# Editing a nanobody against a DjlA N-terminal domain protein

The target is a co-chaperone DjlA N-terminal domain-containing protein from Alphaproteobacteria.

Target sequence: MTIQTPMTEQQVLIHLMLAMAAADEAISDAELSRVERLIDFLPVFENFPPEDLDIVTESFVELMSVEEGLDSLMTLLANTLPDELHETAYALAVEIAAADLTVTPEELHLLDMIRDFLKVDKLAAAAIERGARARFHKLPQ

Starting nanobody, numbered sequentially: QVQLVESGGGLVQPGRSLRLSCAASGYIFILARKAWYRQAPGKQRELVASISFRGSTDYADSVKGRFTISRDNGKNTVYLQMNSLKPEDTAVYYCNVVEPDYWGQGTQVTVSS

Structure prediction before any mutation:
């Protein structure tokens, strides 16, 4: 048994954001910078020790190195996050996916998985997506 | 799939420098902790240096101050700058991804007059 301490809500949310950043099998500095800024900015990450980010990132690489890693991550989300954080998790995933408002098929599939595993209400999910689109809208041509 | 390709080894005189490179395949390993190990003839493989994704480093006592590990995440590549080389640095140097435990084929560094 390699797990001595269960993952925290903060750690699982960081795994989720990294999975979104890596969804199309490419990881850009822009996406990683977005992840770091969200950790610094959002209240859900208050008191997260910055030195723990290396540990969490290494845990994420290990999890995703096996074929069933994504399914394991979805299970961790569902088992670790209290209901009050399910919409927060979805919003974080949308925030990473919407960084340039060009959502790949891989990102869309992952968003669908997150919605299904966390049972995020369809109206709530649509509102979260619409809010992100509104924030990242470019000026009309 | 993971491939680790080392380069930069060779024969050099004591006091000179070499720079080793290791390019990793597999996009997820951009985020991995990477390390350099070495194995001299008749000795066990030993850690030389490691570096986390965010740049936190660890060094063997025997190389502190002389060797520097660095990484370029855009190229999924890790480097080992080896300065003030000594004959006891002669070894095969291996690139390693820490968990899952993947290794390169190694590159020979020989420090000799």

All structures here are computed, so every effect on binding is a prediction, not a measurement.

## Tyr27 to Arg and Glu99 to Asn

The binder's Tyr27, in CDR1, lies against target Ala22, Glu25 and Ile27, while its Glu99, in CDR3, sits near the like charge of target Glu62. Built from the starting design, the double mutant is predicted to be the stronger binder and becomes the running best.

Arg27 lies along target Asp24, Glu25 and Ala26, hydrogen bonding to the Asp24 backbone, and Asn99 only grazes the target. Binder Arg54 loses its hydrogen bond to the target's Pro50 backbone. Adding positive charge and removing negative charge both plausibly suit this acidic surface, but their contributions cannot be separated.

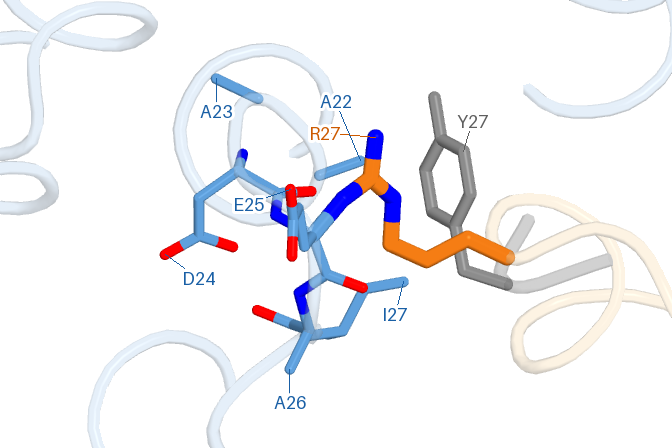
Tyr27 to Arg beside target residues Ala22 through Ile27, with the old side chain gray, the new one orange and the target blue. Throughout, dashed lines are the polar contacts of just the one model drawn; the text counts only contacts that most of the models share.

## Arg33 to His

The binder's Arg33, in CDR1, rests against target Glu58 and forms a salt bridge with it. With histidine here, the nanobody is expected to bind far less strongly, so Arg33 stays.

The mutant cannot be placed reliably on the target. Histidine is shorter and mostly uncharged at neutral pH, so it probably cannot sustain the salt bridge.

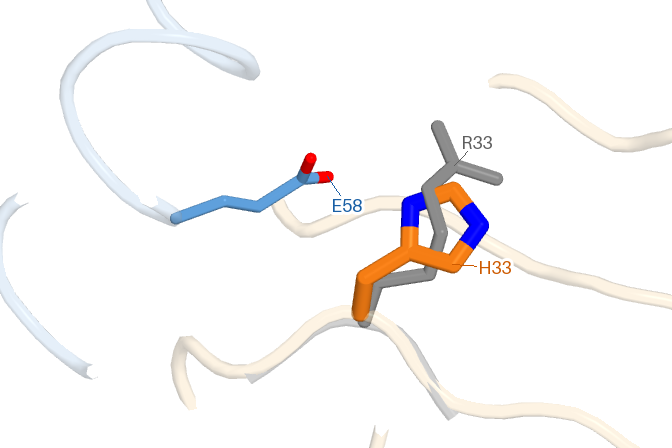
Arg33 to His near target Glu58, with the mutant laid onto the earlier design's pose.

## Lys34 to Arg

Lys34, in the binder's CDR1, makes no consistent contact with the target. Benchmarked against the running best, the arginine mutant ranks higher for predicted binding, and the edit is carried forward.

Arg34 makes no consistent contact either. Elsewhere, the backbone of binder Phe53 gains a hydrogen bond to target Asp54, and binder Arg27 leaves target Glu25. The effect may be indirect, and the contacts do not clearly explain it.

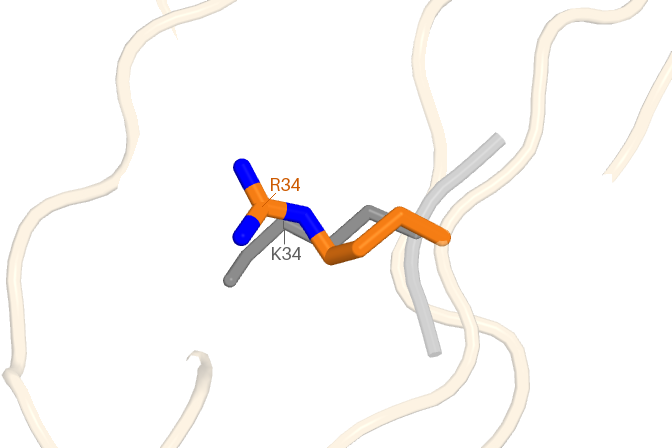
Lys34 to Arg, with no target residue close enough to be drawn.

## Phe53 to Asn

The binder's Phe53, in CDR2, leans on target Leu53 and Thr57, and its backbone hydrogen bonds to target Asp54. On changing it to asparagine, the modelled complex weakens greatly, and Phe53 is kept.

No dependable pose emerges. A small polar amide is probably a poor replacement for a broad ring covering nonpolar parts of the target helix.

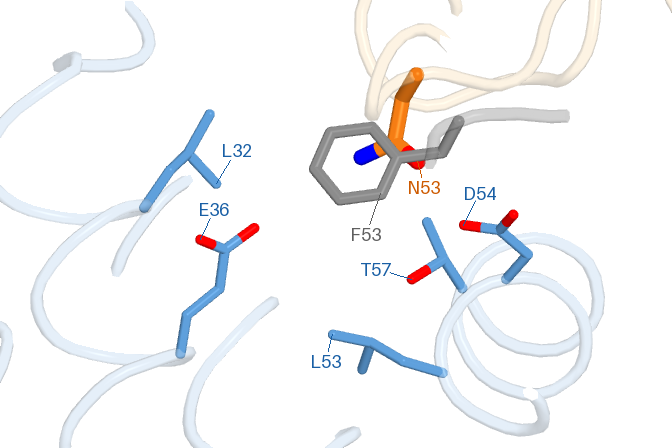
Phe53 to Asn among target Leu32, Glu36, Leu53, Asp54 and Thr57.

## Ile28 to Leu

Ile28, in the binder's CDR1, sits on a hydrophobic patch formed by target Phe60, Val61 and Met64. Relative to the running best, leucine leaves the predicted association about the same and is not adopted.

Leu28 touches the same residues. The patch seems to need nonpolar bulk without caring much where the side chain branches.

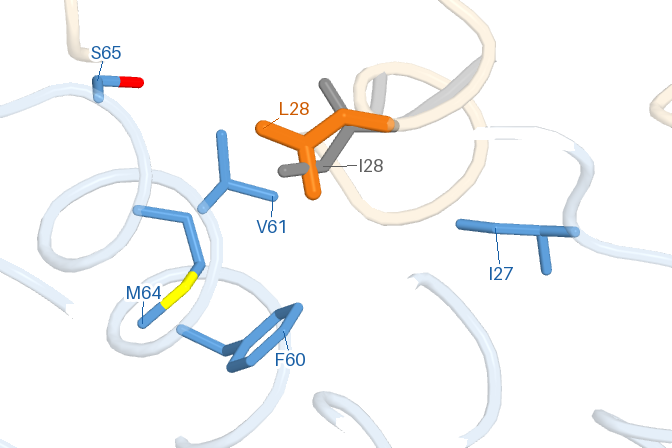
Ile28 to Leu among target Ile27, Phe60, Val61, Met64 and Ser65.

## Leu31 to Asn

The binder's Leu31, also in CDR1, nestles among target Leu18, Ile27, Thr57 and Phe60, with its backbone hydrogen bonded to Thr57. The asparagine mutant is predicted to be a much weaker binder than the running best and is dropped.

Its position on the target is uncertain. Asparagine is close to leucine in size, so polarity is the likely problem: an amide buried here would give up water and find few hydrogen bonding partners.

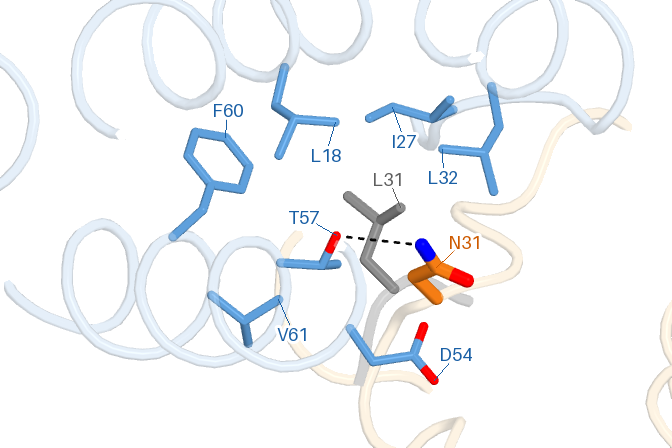
Leu31 to Asn among target Leu18, Ile27, Leu32, Thr57, Phe60 and Val61.

## Tyr102 to His

Tyr102, at the end of the binder's CDR3, has no lasting contact with the target. If it becomes histidine, the nanobody is expected to bind about as strongly, and the running best stands.

His102 also stays clear of the target, which probably explains why the exchange matters so little.

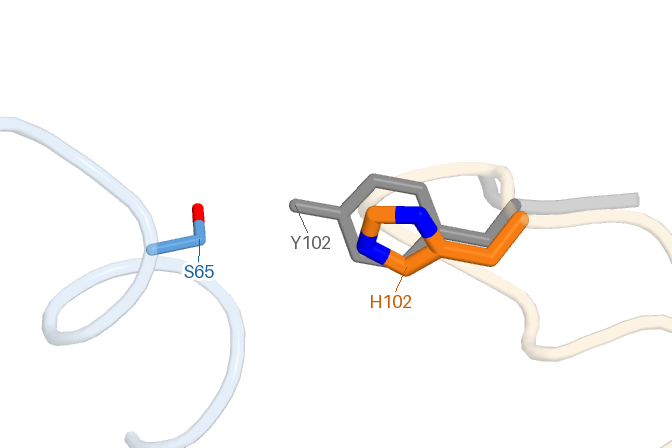
Tyr102 to His, with target Ser65 drawn.

## Pro100 to Leu

The binder's Pro100, in CDR3, touches target Ser65. Set against the running best, the leucine mutant ranks higher for computed binding and takes its place.

Leu100 reaches target Glu62 as well as Ser65, and neighbouring binder Asn99 now hydrogen bonds to Glu62. The longer side chain likely covers more of the helix, and removing proline's backbone constraint may let the loop settle closer.

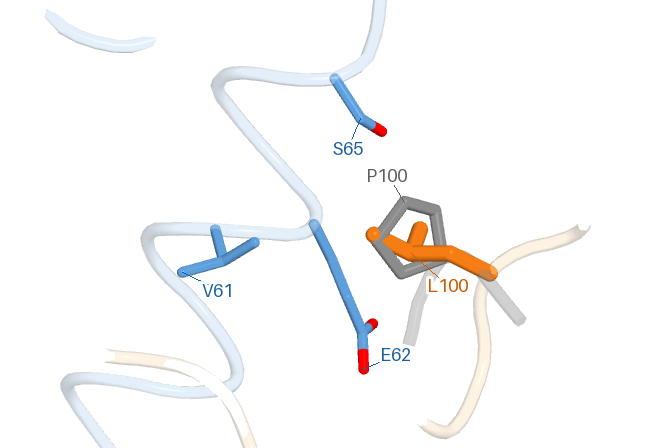
Pro100 to Leu beside target Val61, Glu62 and Ser65.

## Phe53 to Asn, with Leu100 in place

In the current running best, binder Phe53 rests on target Thr57 and keeps its backbone hydrogen bond to target Asp54. With asparagine substituted, the predicted complex again weakens sharply, so Phe53 remains.

Asn53 only brushes target Leu32, Asp54 and Thr57. Binder Leu31 gains contact with Leu32 but loses its backbone hydrogen bond to Thr57, while binder Arg54 loses its backbone hydrogen bond to Asp54 and its packing against target Pro50. The ring apparently helps seat both CDR1 and CDR2.

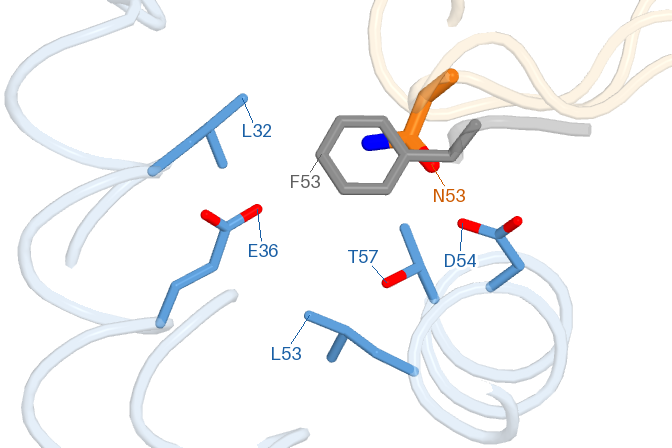
Phe53 to Asn beside target Leu32, Glu36, Leu53, Asp54 and Thr57.

## Ile30 to Val and Arg54 to Gly

The binder's Ile30, in CDR1, just skims target Leu32. Its Arg54, in CDR2, runs along target Pro50, Leu53 and Asp54, hydrogen bonding to the Pro50 backbone and, through its own backbone, to Asp54. Relative to the running best, the pair of edits weakens the modelled association, and neither is kept.

Val30 skims Leu32 as before. Gly54 retains only the backbone hydrogen bond, and binder Phe53 loses its own to Asp54. The missing arginine side chain is the likelier cause, though this mutant does not isolate it.

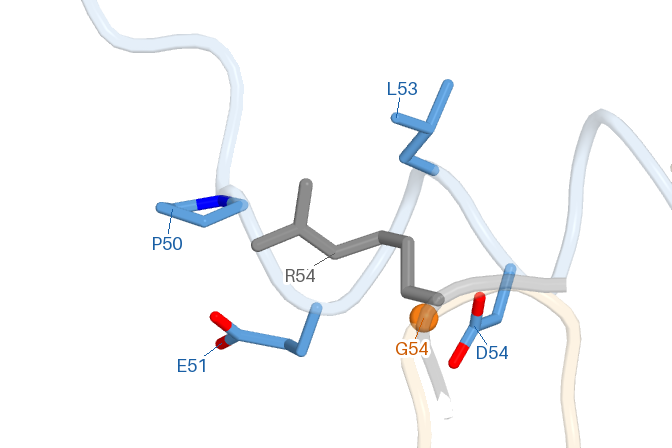
Arg54 to Gly beside target Pro50, Glu51, Leu53 and Asp54.

## Arg54 to His

Here binder Arg54, which spans target Pro50, Leu53 and Asp54, is changed alone. The histidine mutant is predicted to be by far the weaker binder, and the running best keeps arginine.

His54 hydrogen bonds to target Glu36 and Asp54 and still touches Leu53, but no longer engages Pro50. Next door, binder Phe53 loses its hold on target Asp54 and Thr57. Like glycine, histidine lacks arginine's reach and dependable positive charge, and its new hydrogen bonds apparently do not compensate.

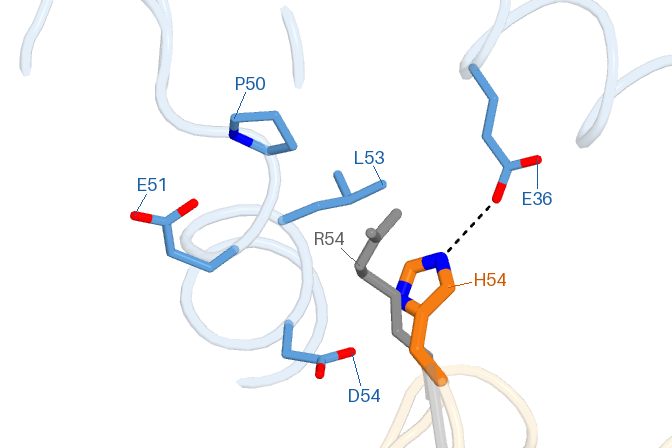
Arg54 to His among target Glu36, Pro50, Glu51, Leu53 and Asp54.

## Arg27 to His

The binder's Arg27 now lies against target Glu25 and hydrogen bonds to the backbone of target Ile27. With histidine instead, the nanobody should bind about as strongly by prediction, so Arg27 stays.

His27 contacts target Glu25, Ala26 and Ile27 without that hydrogen bond, and binder Arg54 loses its packing against target Pro50. A full positive charge seems dispensable beside this loop.

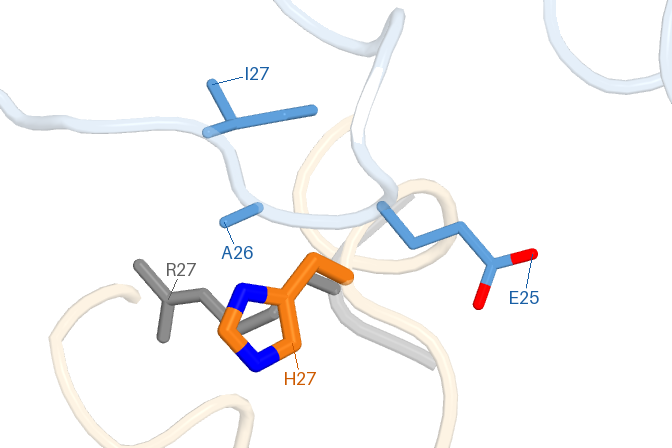
Arg27 to His beside target Glu25, Ala26 and Ile27.

## Ala32 to Val

Ala32, in the binder's CDR1, sits against target Val61. Compared with the running best, the valine mutant ranks far lower for predicted binding and is discarded.

Val32 touches target Glu58 as well as Val61, and binder Leu31 and Phe53 pick up contacts. However, binder Arg33 loses its salt bridge and packing with Glu58, and binder Ile28 leaves target Met64. The extra bulk probably displaces the loop, trading important interactions for lesser ones.

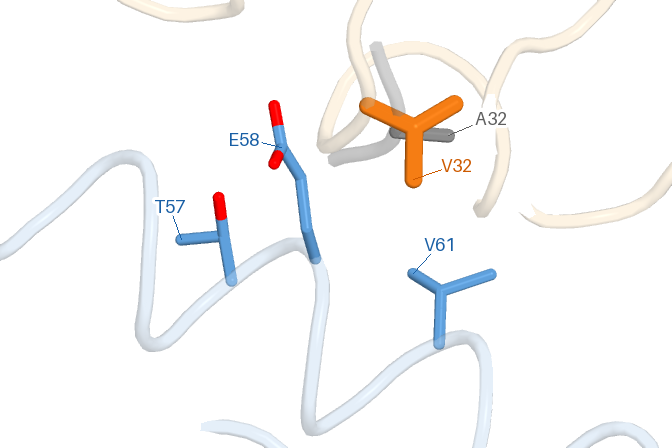
Ala32 to Val beside target Thr57, Glu58 and Val61.

## Arg27 to Ser

Serine now replaces binder Arg27, which contacts target Glu25 and the backbone of target Ile27. The modelled complex holds about as well as before, and the running best is unchanged.

Ser27 hydrogen bonds to the backbones of target Glu25 and Ile27 and touches Ala26 and Ile27. Since arginine, histidine and serine fare alike, this loop appears to accept polar partners of very different sizes.

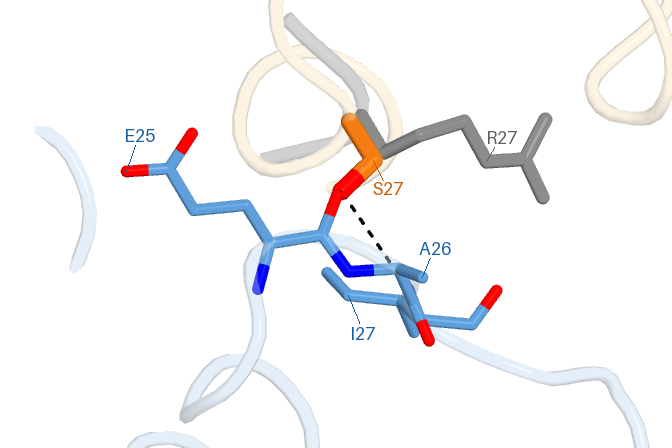
Arg27 to Ser beside target Glu25, Ala26 and Ile27.

## Leu100 to His

The binder's Leu100 covers target Glu62 and Ser65. Relative to the running best, histidine greatly weakens the predicted association, so leucine is retained.

His100 touches target Val61 instead. Both proline and leucine reach Ser65, which suggests that an aliphatic side chain fits this stretch of helix better than a flat, polar ring.

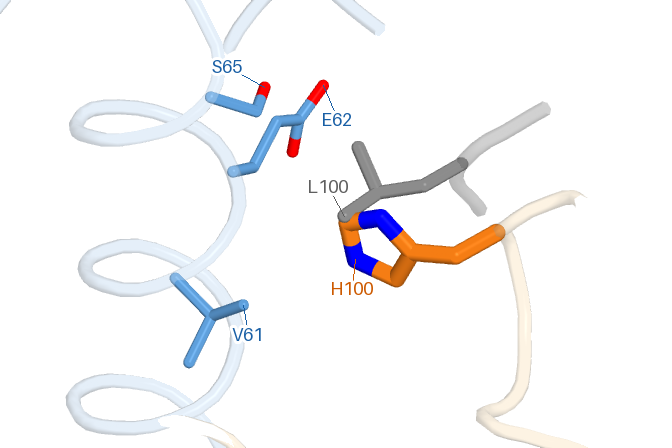
Leu100 to His beside target Val61, Glu62 and Ser65.

## Ile28 to Ser

Binder Ile28 rests on target Phe60 and Met64. The serine mutant is computed to be a far weaker binder than the running best and is not carried forward.

Ser28 leaves the patch and only grazes target Glu25. Binder Phe29 loses target Val61, and binder Leu31 and Phe53 lose their backbone hydrogen bonds. Gains elsewhere, including a salt bridge from binder Arg54 to target Glu36, do not make up for this. Given that leucine is tolerated, serine probably removes a hydrophobic anchor.

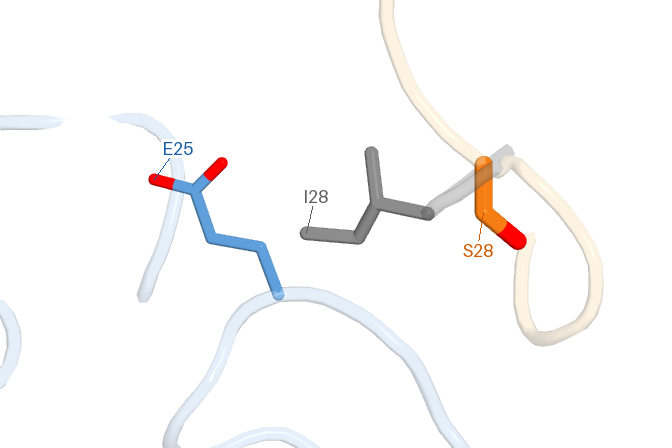
Ile28 to Ser near target Glu25, with the old binder laid onto the new pose.

## The final design

The best design overall carries Tyr27 to Arg, Lys34 to Arg, Glu99 to Asn and Pro100 to Leu. Its predicted binding is far better than that of the starting nanobody, and its interface is modelled with confidence.

Final sequence: QVQLVESGGGLVQPGRSLRLSCAASGRIFILARRAWYRQAPGKQRELVASISFRGSTDYADSVKGRFTISRDNGKNTVYLQMNSLKPEDTAVYYCNVVNLDYWGQGTQVTVSS

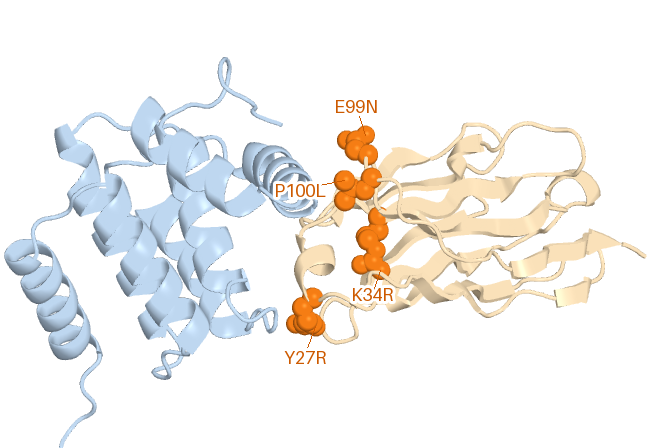
The whole final complex, with the target pale blue, the binder pale orange and the side chains that differ from the start as orange spheres.

## What this target wants from a binder

The predictions favor a hydrophobic centre in CDR1: isoleucine or leucine at binder position 28 against target Phe60 and Met64, and leucine at 31 among target Leu18, Ile27, Thr57 and Phe60. Binder Phe29 and a small Ala32 meet target Val61, while Phe53 in CDR2 covers target Thr57.

Around that centre, they favor long, positive side chains on the binder, with Arg33 pairing with target Glu58 and Arg54 reaching along target Asp54 to Pro50. Binder Ser52 also hydrogen bonds to Asp54, though it is untested. In CDR3, leucine at 100 suits target Glu62 and Ser65, and a neutral Asn99 appears compatible with Glu62. Arginine is preferred at binder position 34 for unclear reasons, while 27 and 102 tolerate some variation.

The edits to avoid, by these predictions, are small polar residues at binder positions 28, 31 and 53, extra bulk at 32, and histidine at 33, 54 or 100.